A minibinder against mesaconyl-CoA hydratase, swap by swap

The target was mesaconyl-CoA hydratase, with this sequence: MTHGLGRFYEDFQVGDVYHHPWGRTVTQADNVWFSLLTLATNPIHFDAGYAARTEFGRPLVNSCFTLSLVTGLSVADLSQNAVNLGWDQVRLPHPVFEGDTLYARSEVVDKRESRSRPGMGIVRVKTTGYNQDGVVVIEFFRTILVYKREASPRTLPAARGPAPGS

The starting design was a 76-residue minibinder: MTRAQREALAQLAQARRNVAAIAPKLSPEERRELYAQIDGAERTVRRNPNLRLQASLVERPEQKRAELTIYLEPVR

Structure prediction before any mutation:
């Protein structure tokens, strides 16, 4: 059962596509709070009068919020037993507005053993975030360092580490 | 309807939409099995007001297969 403990390195196969189970509606509170909390003070995110004068006509959702949310939509399937090594090639092909509901899917594009961390492996996924109309709003690659099943803190007593070469 | 039931049913509704999106690439037997899993989980959630649900749908395009895993556990 992968979902009780999440997925381990061995559970990933290149070419697999995870269709993540949650949808999340973006609210004004999300957009305003995240923008001001993170000092993203462009008025396009929180000043409706200013936003009305732009080509978008209404407040634009903070792109870093979108990245954070869409990554979060993938966590249950991908990264319950992992740490992030990076995101790259982030593209924003369509704006996100308050009231949009976001969904995601992720494709495994690469996996390899970690030479420096033999109890872990490296998995690279392409994540696509899309809205209620099926429109892609964000794409990115994410690289995670994932525990092997027998090396994870979830499966080991605190006194044991992974065996060499296991 | 409890909050737990609403959240679980929402996840199952999304799973149904995800299955529908990939269904043309799957055999009739695979489609029927996936929908039966969702229907069964929905019945269980409706009968049990304090279950939380986690679902995972993995599509394997080269094999023209998909695997749906549904995990139910009591809410604390």
């Amino acid at each position: 059962m992968t979902h009780g403990l999440g997925r381990f390195y061995e559970d990933f196969q290149v070419g697999d596509v995870y269709h993540h189970p949650w949808g999340r509606t973006v609210t004004q509170a999300d957009n305003v709070w995240f923008s001001l909390l993170t000092l993203a003070t462009n008025p396009i995110h929180f000043d409706a009068g200013y936003a009305a004068r732009t080509e978008f006509g209404r407040p634009l959702v903070n792109s870093c919020f979108t990245l954070s949310l869409v990554t979060g939509l993938s966590v249950a399937d991908l990264s319950q037993n992992a740490v992030n090594l990076g995101w790259d090639q982030v593209r924003l092909p369509h704006p996100v507005f308050e009231g949009d509901t976001l969904y995601a899917r992720s494709e495994v594009v690469d996996k390899r053993e970690s030479r420096s961390r033999p109890g872990m492996g490296i998995v690279r996924v392409k994540t696509t975030g899309y809205n209620q109309d099926g429109v892609v709003v964000i794409e990115f690659f994410r690289t995670i360092l994932v525990y092997k099943r027998e090396a994870s803190p979830r499966t080991l007593p605190a006194a044991r580490g992974p065996a060499p070469g296991s | 309807m409890t909050r737990a039931q609403r959240e679980a049913l929402a996840q199952l509704a999304q799973a149904r939409r995800n299955v529908a999106a990939i269904a043309p690439k799957l055999s009739p037997e695979e489609r029927r099995e996936l929908y039966a899993q969702i229907d069964g989980a929905e019945r269980t959630v409706r009968r049990n007001p304090n279950l939380r649900l986690q679902a995972s749908l993995v599509e394997r395009p080269e094999q023209k297969r998909a695997e749906l895993t549904i995990y139910l556990e009591p809410v604390r």

All structures and binding outcomes described here came from computation, and none was measured.

The binder laid its first strand along a target strand, with L57 and E59 making backbone hydrogen bonds to the target's H19 and V17. Along that binder strand, S56 hydrogen-bonded to R7 and D77, V58 lay against D16 and Y18, E59 also bonded to H19, and R60 formed a salt bridge with D16. From the binder's first helix, Q11, Q14 and N18 covered the target's H19 to W22 stretch and Y103, while its second strand rested near the target's N-terminus. This design was the first baseline.

The first candidate, Q54S+E59N+R60K, was predicted to bind far less tightly than the baseline. It had no reliable pose from which to read new contacts. All three swaps lay in the binder's first strand, where Q54 had only grazed the target's H3, but E59 and R60 had engaged H19 and D16. A shorter, uncharged asparagine might not reach H19, though no single swap could be blamed.

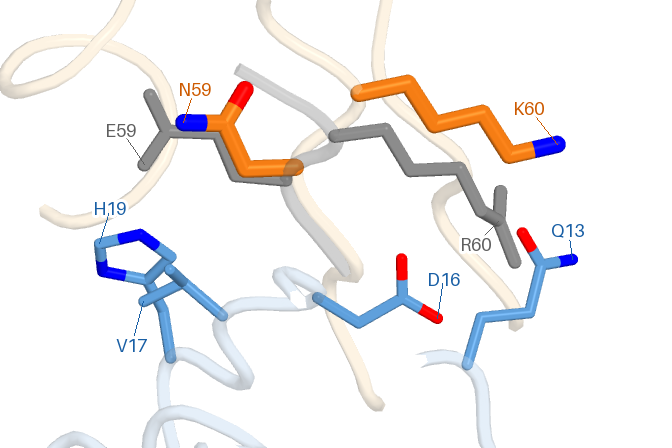
E59N and R60K, overlaid on the earlier pose near target Q13, D16, V17 and H19, with old side chains gray, new ones orange and target residues blue. These views use one predicted model apiece and draw its polar contacts as dashes; some don't hold up in repeat predictions, and the text doesn't count them.

With A55S, binding was likely to be better. This first-strand residue only brushed the target's P21 and D77, as either alanine or serine, so the contacts did not explain the gain. The swap was carried into the baseline.

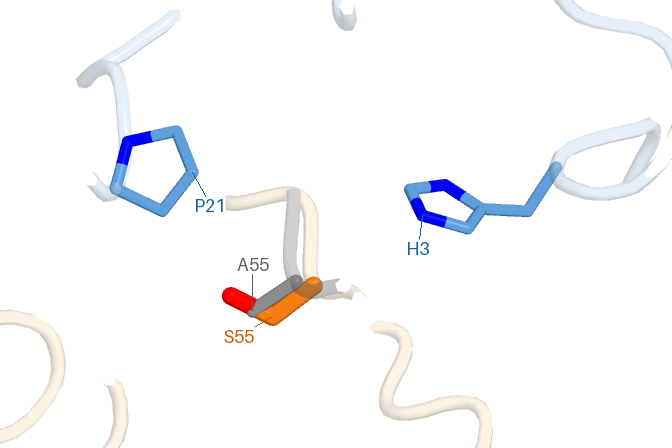
A55S near target H3 and P21.

For Q11W+Q54Y+P61S, the predicted effect was strongly unfavorable, and the binder found no dependable placement. Q11 had rested on the target's W22, Q54 near H3, and the loop residue P61 on V17. Adding two large aromatics while removing a rigid proline could have disturbed both fit and shape.

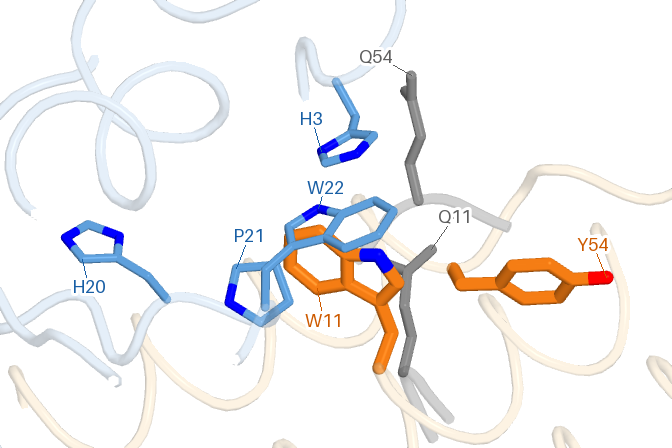
Q11W and Q54Y, overlaid on the earlier pose near target H3, H20, P21 and W22.

The Q11L+Q14N+E30D variant was expected to bind more tightly. On the first helix, L11 packed against the target's P21 and W22, where glutamine had touched only W22; leucine is a natural partner for those nonpolar rings. N14 gave up glutamine's contact with Y103 and hydrogen-bonded to the backbone of P21, and the binder's R17 now lay against Y103. Position 30, on the second helix, had no lasting target contact either way. The three swaps shared the credit and entered the baseline together.

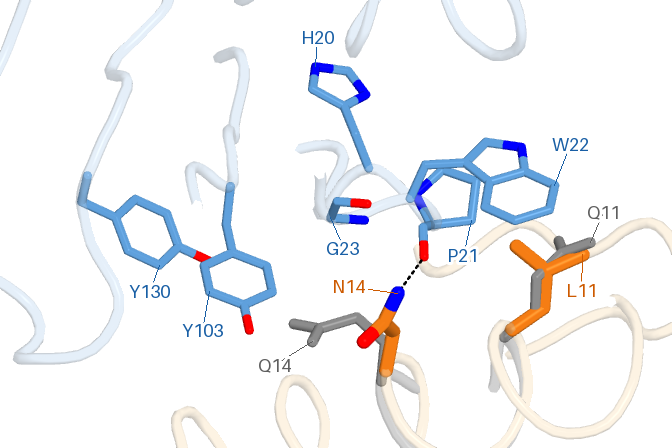
Q14N and Q11L near target H20, P21, W22, G23, Y103 and Y130.

With S56D+E59N+E73I, binding was likely to be much poorer, and no trustworthy pose emerged. The binder's S56 had bridged the target's R7 and D77, and an aspartate there might suit the arginine but repel D77. E59N again altered the partner of H19, while E73, on the second strand, had no steady contact to lose.

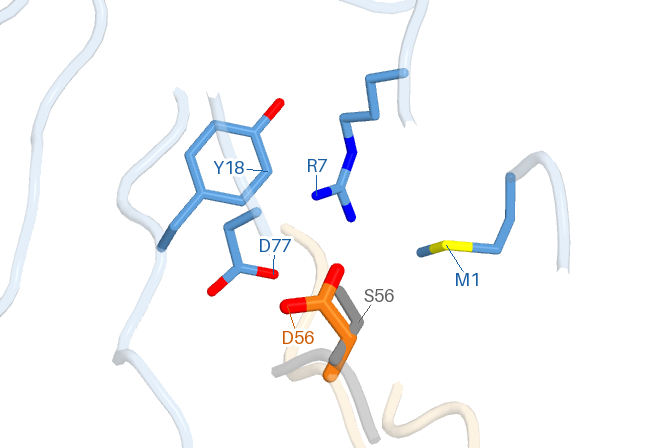
S56D, overlaid on the earlier pose near target M1, R7, Y18 and D77.

R60K on its own came out neutral for predicted binding. Lysine kept the salt bridge to the target's D16, so either positive side chain seemed to serve. That also made it a less likely culprit in the first candidate. The baseline kept arginine.

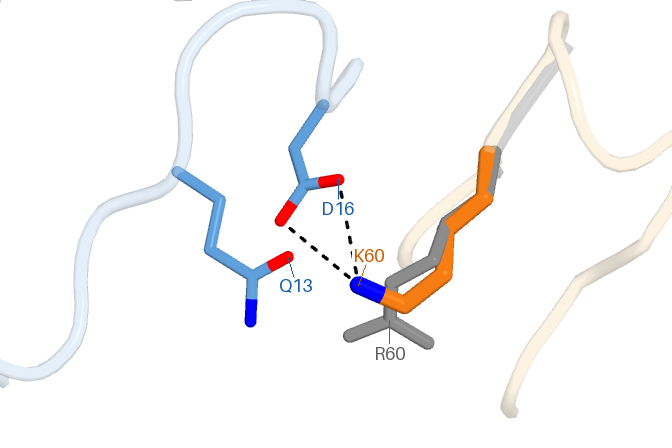
R60K near target Q13 and D16.

The L11W variant was predicted to bind less tightly. Tryptophan still touched the target's W22 but lost P21. I would infer that the compact, branched leucine fitted across both rings in a way the broad indole could not.

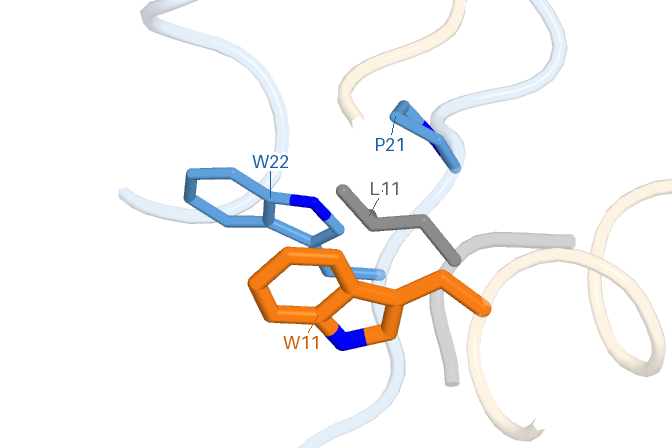
L11W near target P21 and W22.

With R17Y+N18S+L57I, binding was likely to be poorer. On the first helix, Y17 did not keep arginine's contact with the target's Y103. S18 still touched H19 but lost asparagine's hydrogen bonds to the H20 backbone and Y130, probably because it was too short. In the strand, I57 preserved both the pairing and the packing with H19, which pointed toward the helix swaps without proving it.

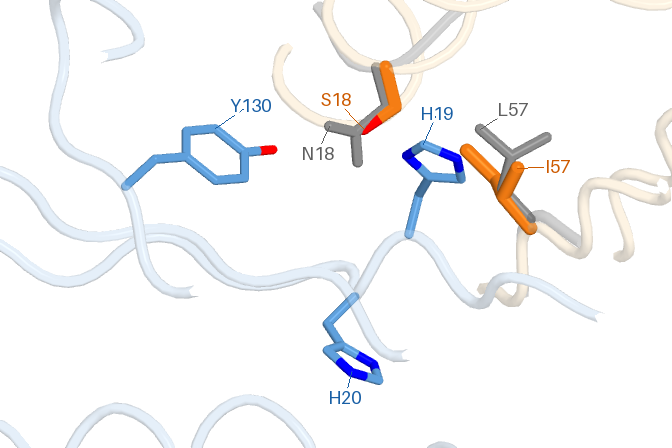
L57I and N18S near target H19, H20 and Y130.

The computed effect of L57V+E59R+R60L was heavily unfavorable, with no settled pose. These swaps shortened the binder side chain lying on the target's H19, reversed the charge at 59, and removed the positive partner of D16. Backbone pairing alone may not have been enough to hold the strand.

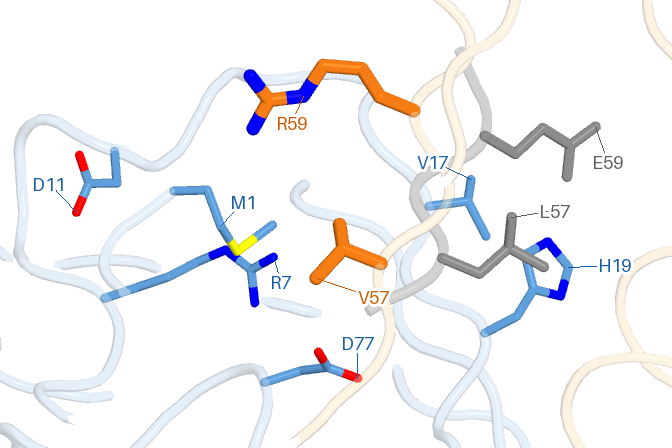
E59R and L57V, overlaid on the earlier pose near target M1, R7, D11, V17, H19 and D77.

The E73S variant was expected to bind about as well as the baseline. Neither side chain at this second-strand position held a lasting contact with the target, which fitted the result. The swap was not kept.

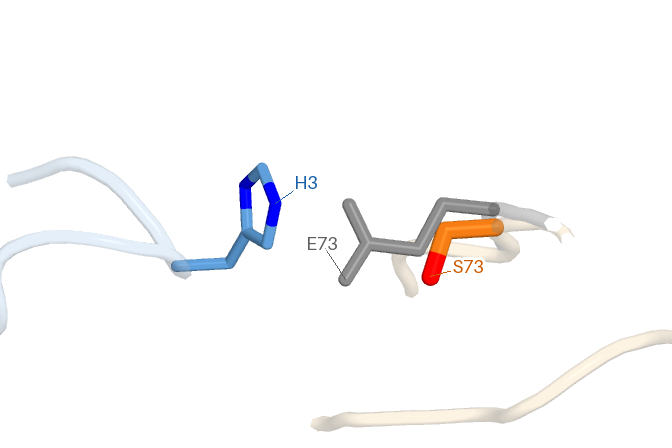
E73S near target H3.

With N14I+R17N+R60Y, binding was likely to be far poorer, and the placement became uncertain. Isoleucine has no side-chain donor for the target's P21 backbone, asparagine lacks arginine's reach toward Y103, and tyrosine cannot form a salt bridge with D16. Any of these could have contributed.

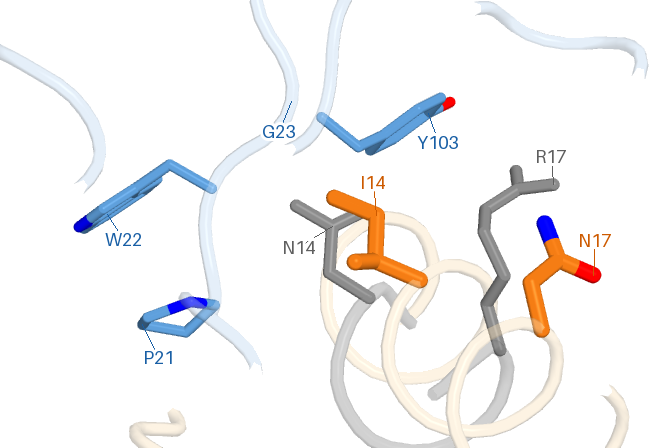
N14I and R17N near target P21, W22, G23 and Y103.

N14W was strongly unfavorable in the prediction. Tryptophan spread over the target's P21, W22, G23 and Y103, but the hydrogen bond to the P21 backbone disappeared and the binder's L11 lost its contact with P21. Wider coverage apparently did not compensate for the missing bond and the disturbed neighbor.

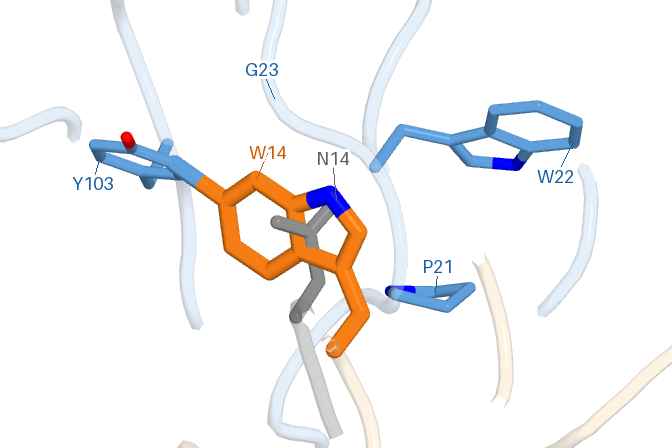
N14W near target P21, W22, G23 and Y103.

The L11Q+N14Q+Y35F variant was predicted to bind less tightly. With the original glutamines restored, Q11 touched only the target's W22, Q14 returned to Y103 without the P21 hydrogen bond, and the binder's R17 came off Y103. Position 35, on the second helix, made no steady contact before or after. This supported L11 and N14, taken together, as the source of the earlier gain. Glutamine carries the same amide as asparagine, so length seemed to matter at 14.

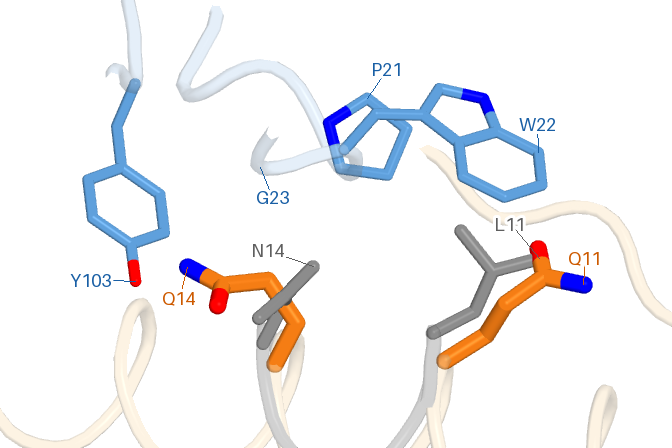
N14Q and L11Q near target P21, W22, G23 and Y103.

With L11S+I22M+L57D, binding was likely to be much poorer, and the model gave no convincing pose. The binder's L11 had covered the target's P21 and W22, while I22 on the first helix and L57 on the strand had both packed against H19. Serine offers little nonpolar surface, and aspartate is costly to bury and a poor strand former, but their effects could not be separated from that of methionine.

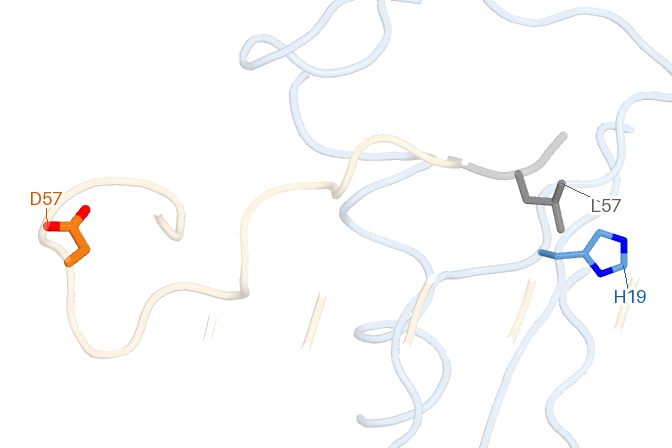
L57D, overlaid on the earlier pose near target H19.

N14L had an unfavorable predicted effect. Leucine packed on the target's P21, W22 and Y103 but could not make asparagine's hydrogen bond. The binder's L11 also lost P21, and its N18 lost the bond to the H20 backbone. Since leucine is close to asparagine in size, the amide itself appeared to matter as well as the length.

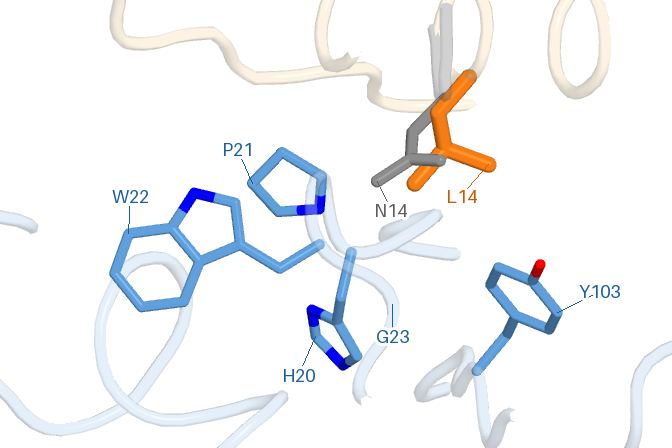
N14L near target H20, P21, W22, G23 and Y103.

The Y71H variant was expected to bind comparably to the baseline. Tyrosine on the second strand had packed against the target's H3, and histidine only skimmed it, suggesting that this contact contributed little. The baseline kept tyrosine.

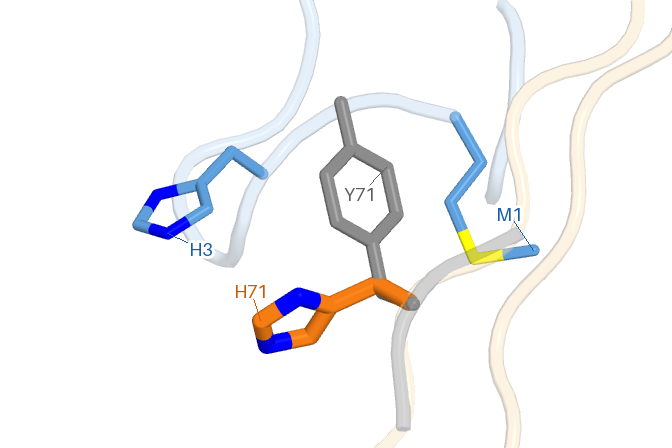
Y71H near target M1 and H3.

The best design overall carried Q11L+Q14N+E30D+A55S. It had a confidently modelled interface and was predicted to bind far better than the start. Its sequence was: MTRAQREALALLANARRNVAAIAPKLSPEDRRELYAQIDGAERTVRRNPNLRLQSSLVERPEQKRAELTIYLEPVR

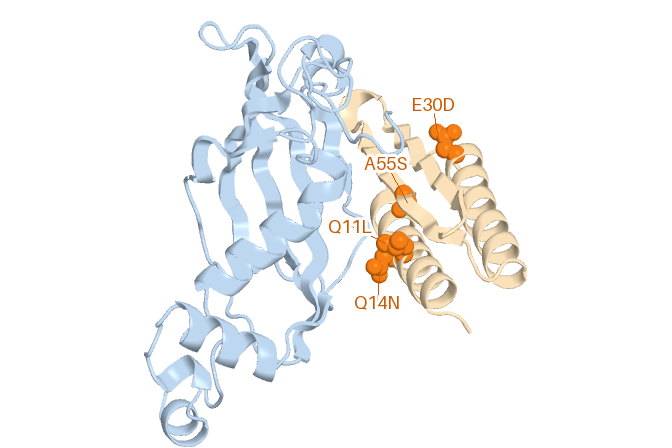
The final complex, with the target pale blue, the binder pale orange and side chains that differ from the start as orange spheres.

The predictions favored a binder that paired a strand with the target's V17 to H19 and set a helix against the following loop. On the helix, they favored leucine at 11 across P21 and W22, and the short amide of asparagine at 14 for the P21 backbone. With less certainty, since these changed only in groups, they favored arginine at 17 on Y103, asparagine at 18 for H20 and Y130, and isoleucine at 22 on H19.

On the strand, serine was preferred to alanine at 55, and either arginine or lysine at 60 served the target's D16. Grouped swaps argued for keeping serine at 56 between R7 and D77, a nonpolar residue such as leucine at 57, and glutamate at 59 for H19. Positions 71 and 73 tolerated the swaps tried. The predictions most clearly discouraged tryptophan at 11 and tryptophan or leucine at 14, where extra nonpolar surface came at the expense of a close fit or a well-placed hydrogen bond.